# Changing an antibody Fv against an acylphosphatase, residue by residue

The target was an acylphosphatase from Alphaproteobacteria: MTAHRTAHVLIHGRVQGVSFRAWTQHQAQLHGLKGWVRNRRDGTVEAVFSGPEDLVKVMLKACHEGPGGSRVEKVEILDQGDPDHDFSSRFEIRETA

The starting Fv, numbered sequentially along each chain: VH: QVQLQESGPGLVKPSETLSLTCTVSGFSVSSSQLHWVRQAPGKGLEWLGVILKDGETFYNTPFTSRLTISVDTSKNQFSLKLSSVTAADTAVYYCARLVGMALAHWGQGTLVTVSS VL: EIVLTQSPDFQSVTPKEKVTITCRASQSVSELLHWYQQKPDQSPKLLIKHATTLESGIPSRFSGSGSGTDFTLTINSLEAEDAATYYCQQLFNLPLTFGQGTKLEIK

Computed backbone of the complex, before any changes:
Amino acid sequence: MTAHRTAHVLIHGRVQGVSFRAWTQHQAQLHGLKGWVRNRRDGTVEAVFSGPEDLVKVMLKACHEGPGGSRVEKVEILDQGDPDHDFSSRFEIRETA
Amino acid sequence: QVQLQESGPGLVKPSETLSLTCTVSGFSVSSSQLHWVRQAPGKGLEWLGVILKDGETFYNTPFTSRLTISVDTSKNQFSLKLSSVTAADTAVYYCARLVGMALAHWGQGTLVTVSS
Amino acid sequence: EIVLTQSPDFQSVTPKEKVTITCRASQSVSELLHWYQQKPDQSPKLLIKHATTLESGIPSRFSGSGSGTDFTLTINSLEAEDAATYYCQQLFNLPLTFGQGTKLEIK
Repeated sequence: MTAHRTAHVLIHGRVQGVSFRAWTQHQAQLHGLKGWVRNRRDGTVEAVFSGPEDLVKVMLKACHEGPGGSRVEKVEILDQGDPDHDFSSRFEIRETA
Repeated sequence: QVQLQESGPGLVKPSETLSLTCTVSGFSVSSSQLHWVRQAPGKGLEWLGVILKDGETFYNTPFTSRLTISVDTSKNQFSLKLSSVTAADTAVYYCARLVGMALAHWGQGTLVTVSS
Repeated sequence: EIVLTQSPDFQSVTPKEKVTITCRASQSVSELLHWYQQKPDQSPKLLIKHATTLESGIPSRFSGSGSGTDFTLTINSLEAEDAATYYCQQLFNLPLTFGQGTKLEIK
């Protein structure tokens, strides 16, 4: 059974200005995940990961640690969204919202 | 039936460019990412870099000015070029395929000796 | 860059004994740590992925444990063909890095 999932998250803590978005894009691309990441003006990092369920779970675990220089306090799962063709073939860094 | 095979000259002169090819079968170069790893004689494994499915590359820091990894979809091949080589670049060079999140498929390796 | 330090560098071992090899990361790598076996004149072979998951076709005497910074590879009943060099490898951050290796020889 090939389960495919989409996870929508907010990542809280010292997570901006520490290369979090670049790290997220690199990891998602290495694992073949679709989606996007962006900074939020409230200081969080927002991301969507879409792909095989096991790989999405691994990516979420990695986000709890974050790249060197970050201090992740919480990964909040907002949930929702079907894994469909709304995402580009390439994991994106989007504009700050 | 996944297979990776490195090929290229076994001897390269100092200051010249080392050029290797990884020929793959059992999968398409356009659907996979490929890593290059080397191992100096009697030493450990050293990651060189990766080319992603979209053609983006990432190189290990010591190699950023000398290393080029590329893909030729018409030949189903990946390539490595390392410029300005010295004796320190003597190693067995491997291409390796990431499956899931691990380097699961490796070529047999090819020894490149840098010598006058 | 994340440094992986293996222990021991070398161990002479007796068949049927339990062998443990450790890998310590300079910062957390979550569960994104893998183990490889390399026999002389051969390419590396994936043994364990994500710290604990045995790769298909690998004998059940091999196991892995740990997360974060401290990881262990265990061979529960060593066999002669297990004489090899073992490497841990992290895929948590670029550049990807390997431990320095642990060589096991048969007494």

All structures and binding effects here came from computed models of the complex, and none was measured.

## Step 1: heavy-chain Glu56Arg

Heavy-chain Glu56, in CDR-H2, hydrogen-bonded to target Gln29 and formed a salt bridge with target Arg90. Changing it to arginine was predicted to be severely damaging, and the starting design remained the current lead. The variant had no reliable pose to inspect. A bulky guanidinium group may have sat poorly beside that of Arg90, but this change alone could not separate shape from charge.

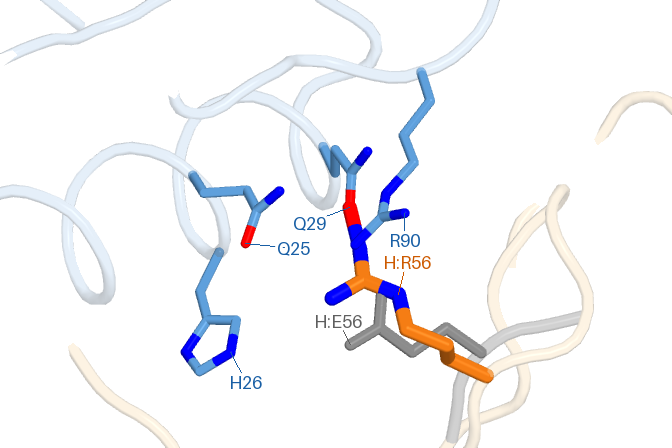
Heavy-chain Glu56Arg, with the old side chain in gray, the new one in orange, and target Gln25, His26, Gln29 and Arg90 in blue. Each close-up shows one of several predicted models, with close polar atoms joined by dashes; the description keeps to bonds found in a majority of the models.

## Step 2: heavy-chain Leu52Gln

Glutamine replaced heavy-chain Leu52, a CDR-H2 residue that lay against target Gln29. The variant underperformed in silico and was dropped. Its placement on the target was uncertain, so any explanation is tentative: leucine may have offered a compact nonpolar surface that a flexible, polar side chain could not match.

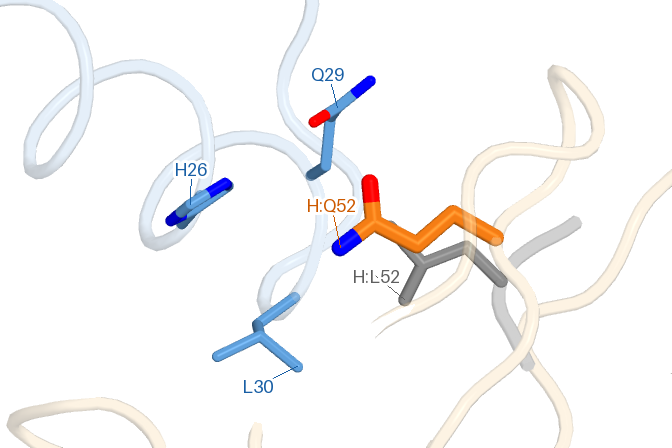
Heavy-chain Leu52Gln beside target His26, Gln29 and Leu30.

## Step 3: light-chain Leu32Tyr

In CDR-L1, light-chain Leu32 made a hydrophobic contact with target Val58. With tyrosine there, the modelled interface deteriorated sharply, and leucine stayed. No dependable binding geometry emerged. The longer, rigid ring and its hydroxyl were perhaps hard to accommodate against this nonpolar spot on the target helix.

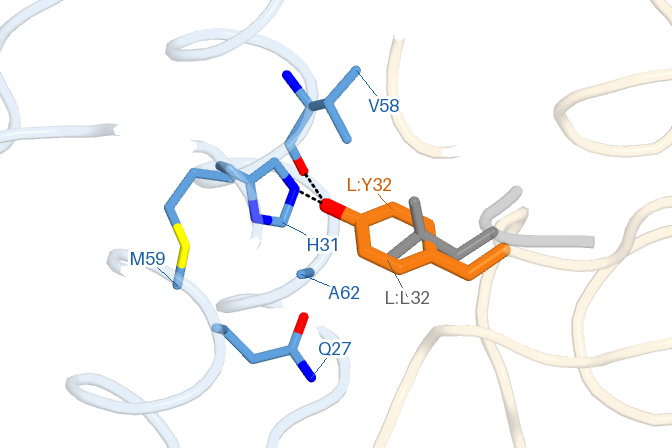
Light-chain Leu32Tyr with target Gln27, His31, Val58, Met59 and Ala62.

## Step 4: light-chain Ser30Asp

Light-chain Ser30, also in CDR-L1, only grazed target Lys61, Ala62 and Glu65. The change to aspartate was computed to be highly unfavorable and was not kept. The complex could not be modelled with confidence. A carboxylate might have been repelled by Glu65 despite the nearby lysine, or the site may have had little room for anything larger than serine.

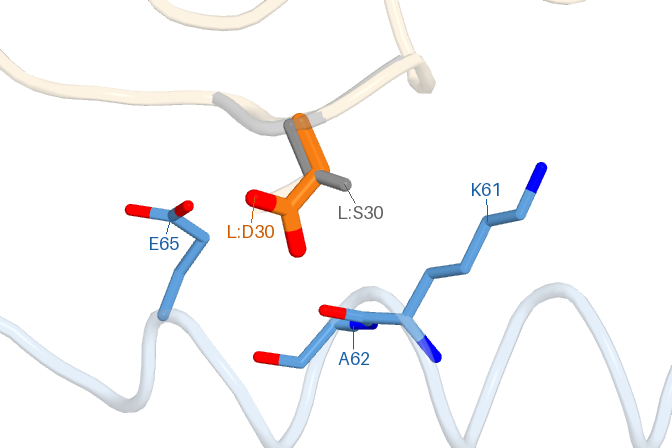
Light-chain Ser30Asp laid onto the earlier design's pose, near target Lys61, Ala62 and Glu65.

## Step 5: light-chain Leu91Met

Light-chain Leu91, in CDR-L3, rested on target Leu30 and was changed to methionine. This variant outperformed the starting design in silico and became the current lead. Met91 made only glancing contact with target Gln27 and His31, so its direct contacts did not explain the gain. Possibly the unbranched, flexible side chain let the loop settle more comfortably against the helix.

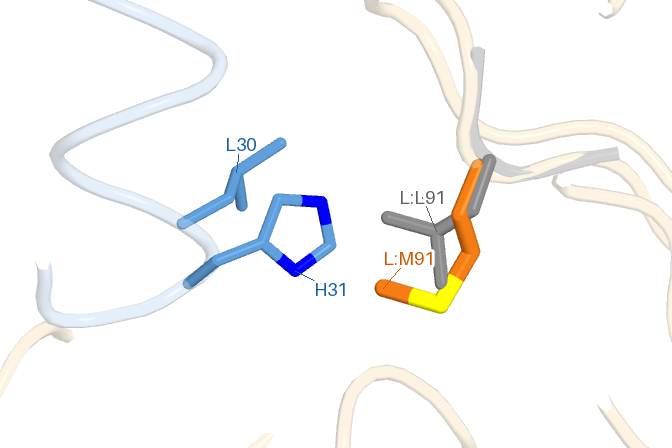
Light-chain Leu91Met next to target Leu30 and His31.

## Step 6: heavy-chain Gln33Phe

Heavy-chain Gln33, in CDR-H1, formed a hydrogen bond to the backbone of target Leu30. Phenylalanine in its place was predicted to be very damaging relative to the current lead, and glutamine was retained. There was no trustworthy pose, but a phenyl ring cannot make that hydrogen bond, and its loss was a plausible cause.

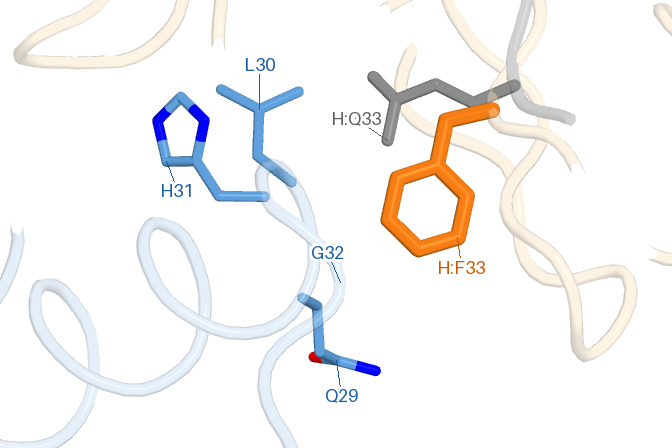
Heavy-chain Gln33Phe with target Gln29, Leu30, His31 and Gly32.

## Step 7: heavy-chain Glu56Lys

Lysine was tried in place of heavy-chain Glu56, which still held its hydrogen bond to target Gln29 and its salt bridge to target Arg90. The change was predicted to be tolerated, leaving the design about level with the current lead, which kept glutamate. Lys56 merely brushed both target residues. Since reversing the charge made so little difference, the salt bridge appeared dispensable, and positive charge alone was unlikely to explain the arginine result in step 1.

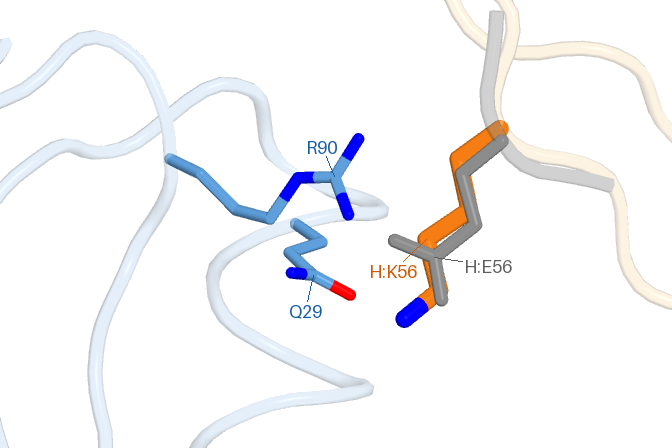
Heavy-chain Glu56Lys near target Gln29 and Arg90.

## Step 8: heavy-chain Glu56Tyr

The same heavy-chain glutamate, with its polar links to target Gln29 and Arg90, was next changed to tyrosine. The modelled interface improved, and Glu56Tyr joined light-chain Leu91Met in the current lead. Tyr56 gave up both polar interactions and lay against Arg90, a target loop residue. Aromatic rings pair well with arginine's flat guanidinium group and aliphatic stem, and such packing may have been worth more than a salt bridge competing with water.

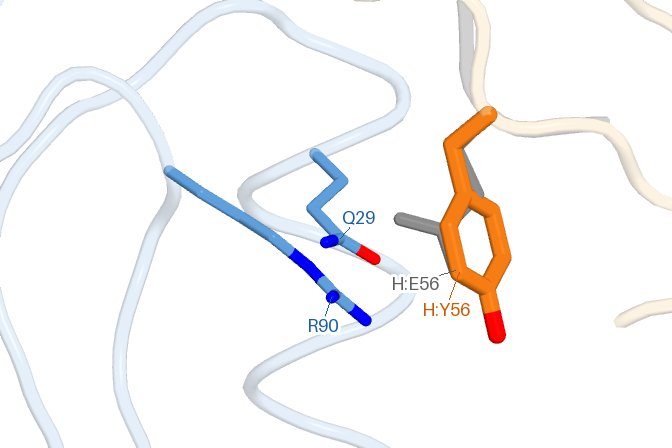
Heavy-chain Glu56Tyr alongside target Gln29 and Arg90.

## Step 9: light-chain Phe92Tyr

Light-chain Phe92, in CDR-L3, nestled among target Trp23, Ala62, Glu65 and Gly66, while its backbone hydrogen-bonded to target Trp23 and Gln27. Adding a hydroxyl to make tyrosine was computed to be strongly unfavorable, and the change was discarded.

Tyr92 still contacted Trp23 and Ala62, kept the bond to Gln27 and gained one to the backbone of Gly66. However, it lost the bond to Trp23 and the packing against Glu65 and Gly66. Nearby, light-chain Ser30 gained a backbone hydrogen bond to target Glu65, while light-chain Met91 lost one that it made to target Gln27 in the current lead. Making room for the hydroxyl probably shifted a closely fitted loop, at a cost the new bonds did not repay.

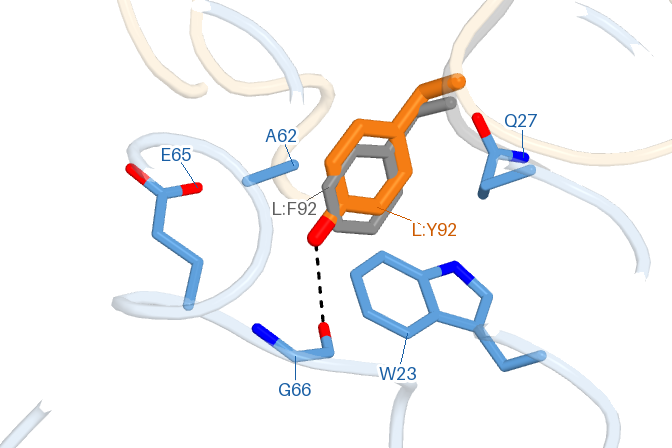
Light-chain Phe92Tyr among target Trp23, Gln27, Ala62, Glu65 and Gly66.

## Step 10: heavy-chain Gln33Phe in the Tyr56 background

Heavy-chain Gln33Phe was tried again, now with heavy-chain Tyr56 present. Here Gln33 both leaned on target Leu30 and hydrogen-bonded to its backbone. The variant underperformed in silico by a wide margin and was set aside. This time a pose was available: Phe33 touched target Gln29, Leu30 and Gly32, and light-chain His50 gained contact with target Val58. The added packing apparently could not replace the hydrogen bond, perhaps because the ring covered a polar backbone group without offering it a partner.

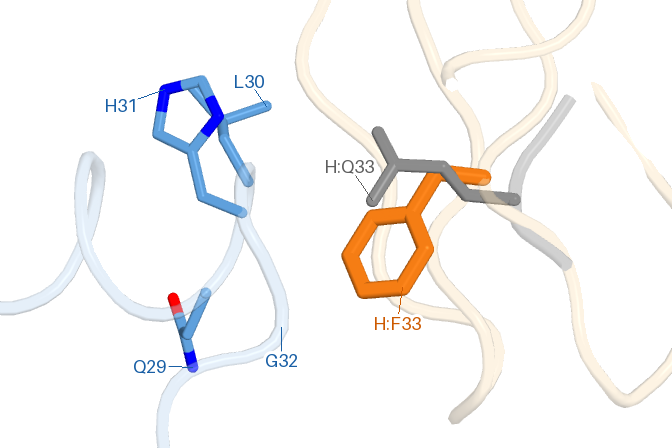
Heavy-chain Gln33Phe beside target Gln29, Leu30, His31 and Gly32.

## Step 11: light-chain Met91His

Histidine replaced light-chain Met91, whose backbone hydrogen-bonded to target Gln27. The modelled interface deteriorated greatly, so methionine was carried forward. The variant could not be placed reliably. Histidine has the same backbone atoms, but its rigid, polar ring may have fitted badly in a space that had accepted nonpolar leucine and methionine.

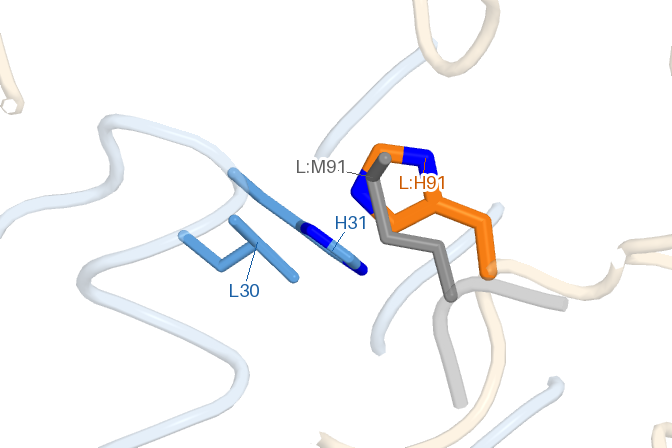
Light-chain Met91His with target Leu30 and His31.

## Step 12: heavy-chain Leu52Tyr

Heavy-chain Leu52, still against target Gln29, was changed to tyrosine. This was computed to be unfavorable, and the current lead stood. Tyr52 reached target Leu30 as well as Gln29, so lost contacts did not account for the result. Together with Leu52Gln, it suggested that the position preferred a moderately sized aliphatic side chain.

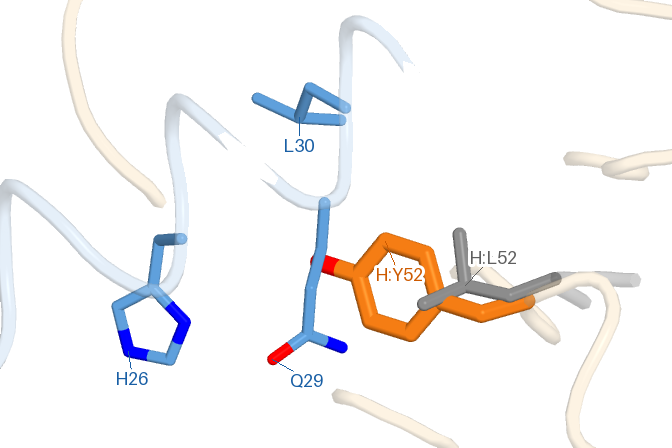
Heavy-chain Leu52Tyr near target His26, Gln29 and Leu30.

## Step 13: light-chain Ser30Tyr

In the current lead, light-chain Ser30 sat against target Glu65. Tyrosine at this position was predicted to be severely damaging and was not adopted. No convincing pose was found. Because an acidic and a neutral aromatic replacement had both fared poorly, limited space was a simpler inference than charge repulsion.

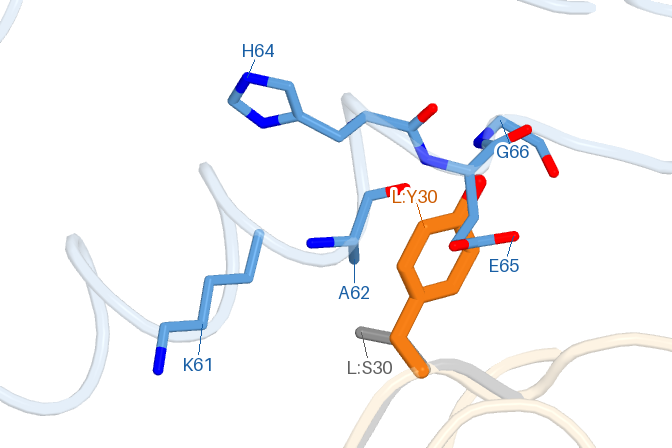
Light-chain Ser30Tyr laid onto the earlier design's pose, with target Lys61, Ala62, His64, Glu65 and Gly66.

## Step 14: heavy-chain Met101Val

Heavy-chain Met101, in CDR-H3, stretched across target His31, Leu55 and Val58. Shortening it to valine was predicted to be advantageous, and the change entered the current lead. Val101 retained only the Val58 contact, but light-chain Leu32 now reached target His31, and light-chain His50, in CDR-L2, met Val58. The salt bridge between light-chain Glu31 and target Lys61 was lost. The smaller side chain may have let the light chain close in on this patch, with the shared packing outweighing the losses.

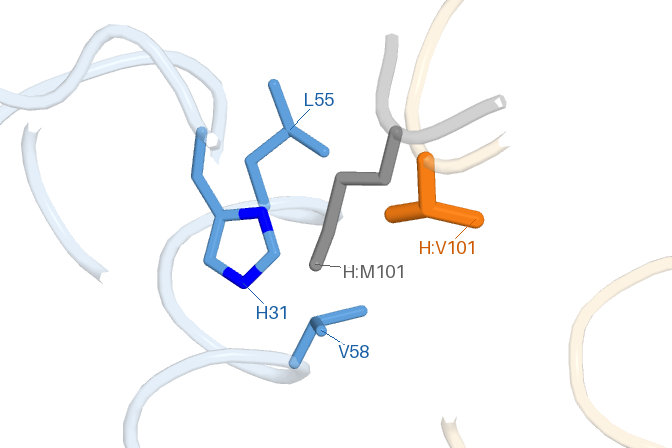
Heavy-chain Met101Val with target His31, Leu55 and Val58.

## Step 15: light-chain Ser28Tyr

Light-chain Ser28, in CDR-L1, touched target Glu65 and hydrogen-bonded to it. The tyrosine variant heavily underperformed the current lead in silico, so serine remained. Tyr28 scarcely met Glu65, although light-chain Glu31 regained its salt bridge with target Lys61. Serine probably held its hydroxyl at a distance suited to the carboxylate, a geometry the much longer tyrosine could not reproduce.

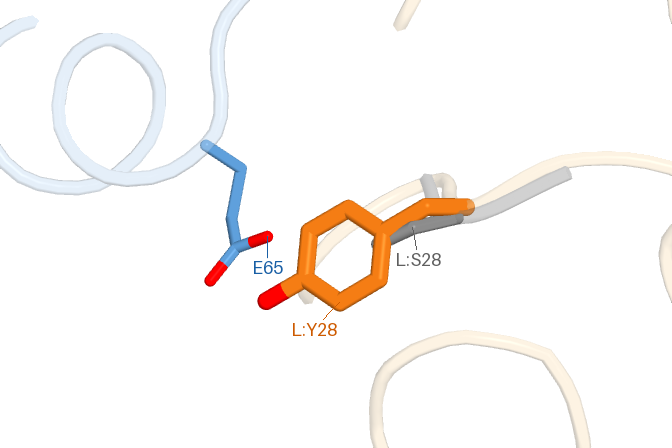
Light-chain Ser28Tyr beside target Glu65.

## The design with light-chain Leu91Met and heavy-chain Glu56Tyr and Met101Val

The best design overall carried these three changes. It far outperformed the starting Fv in silico, and its interface was predicted with confidence.

Its sequence: VH: QVQLQESGPGLVKPSETLSLTCTVSGFSVSSSQLHWVRQAPGKGLEWLGVILKDGYTFYNTPFTSRLTISVDTSKNQFSLKLSSVTAADTAVYYCARLVGVALAHWGQGTLVTVSS VL: EIVLTQSPDFQSVTPKEKVTITCRASQSVSELLHWYQQKPDQSPKLLIKHATTLESGIPSRFSGSGSGTDFTLTINSLEAEDAATYYCQQMFNLPLTFGQGTKLEIK

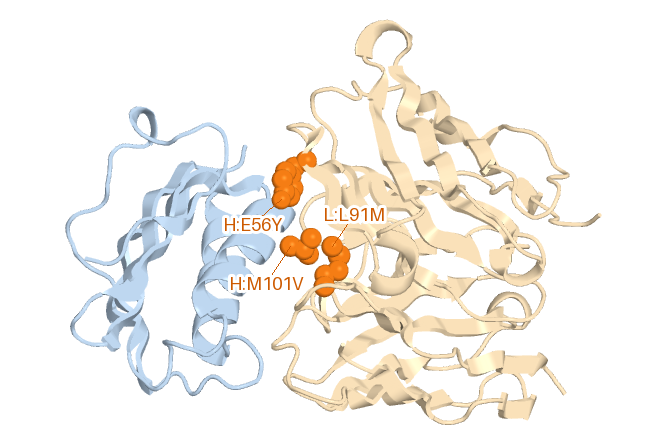
The whole final complex, with the target in pale blue, the binder in pale orange and the side chains that differ from the start as orange spheres.

## What the predictions favored against this target

The modelled interface centered on two helical stretches of the target, one carrying Trp23 through His31 and the other Val58 through Glu65. Light-chain CDR-L3 bridged them. There the predictions favored phenylalanine at 92 and flexible, nonpolar methionine at 91, both with backbone hydrogen bonds to target Gln27. Light-chain Leu94 covered target His26 and Leu30, and heavy-chain Phe58 also met His26, though neither was varied.

Around target Val58, the models preferred compact aliphatic residues: valine at heavy-chain 101 and leucine at light-chain 32. Near target Glu65, they preferred small serines at light-chain 28 and 30. Elsewhere on the heavy chain, they favored glutamine at 33 to bond with the backbone of target Leu30, leucine at 52 against target Gln29, and tyrosine at 56 against target Arg90.

The predictions argued against arginine at heavy-chain 56, glutamine at heavy-chain 52, aspartate at light-chain 30 and a hydroxyl on the light-chain 92 ring. New aromatic rings were also disfavored at heavy-chain 33 and 52 and at light-chain 28, 30, 32 and 91. Both starting salt bridges could be given up, and side-chain fit appeared to matter more for predicted binding than charge pairing or simply touching more of the target.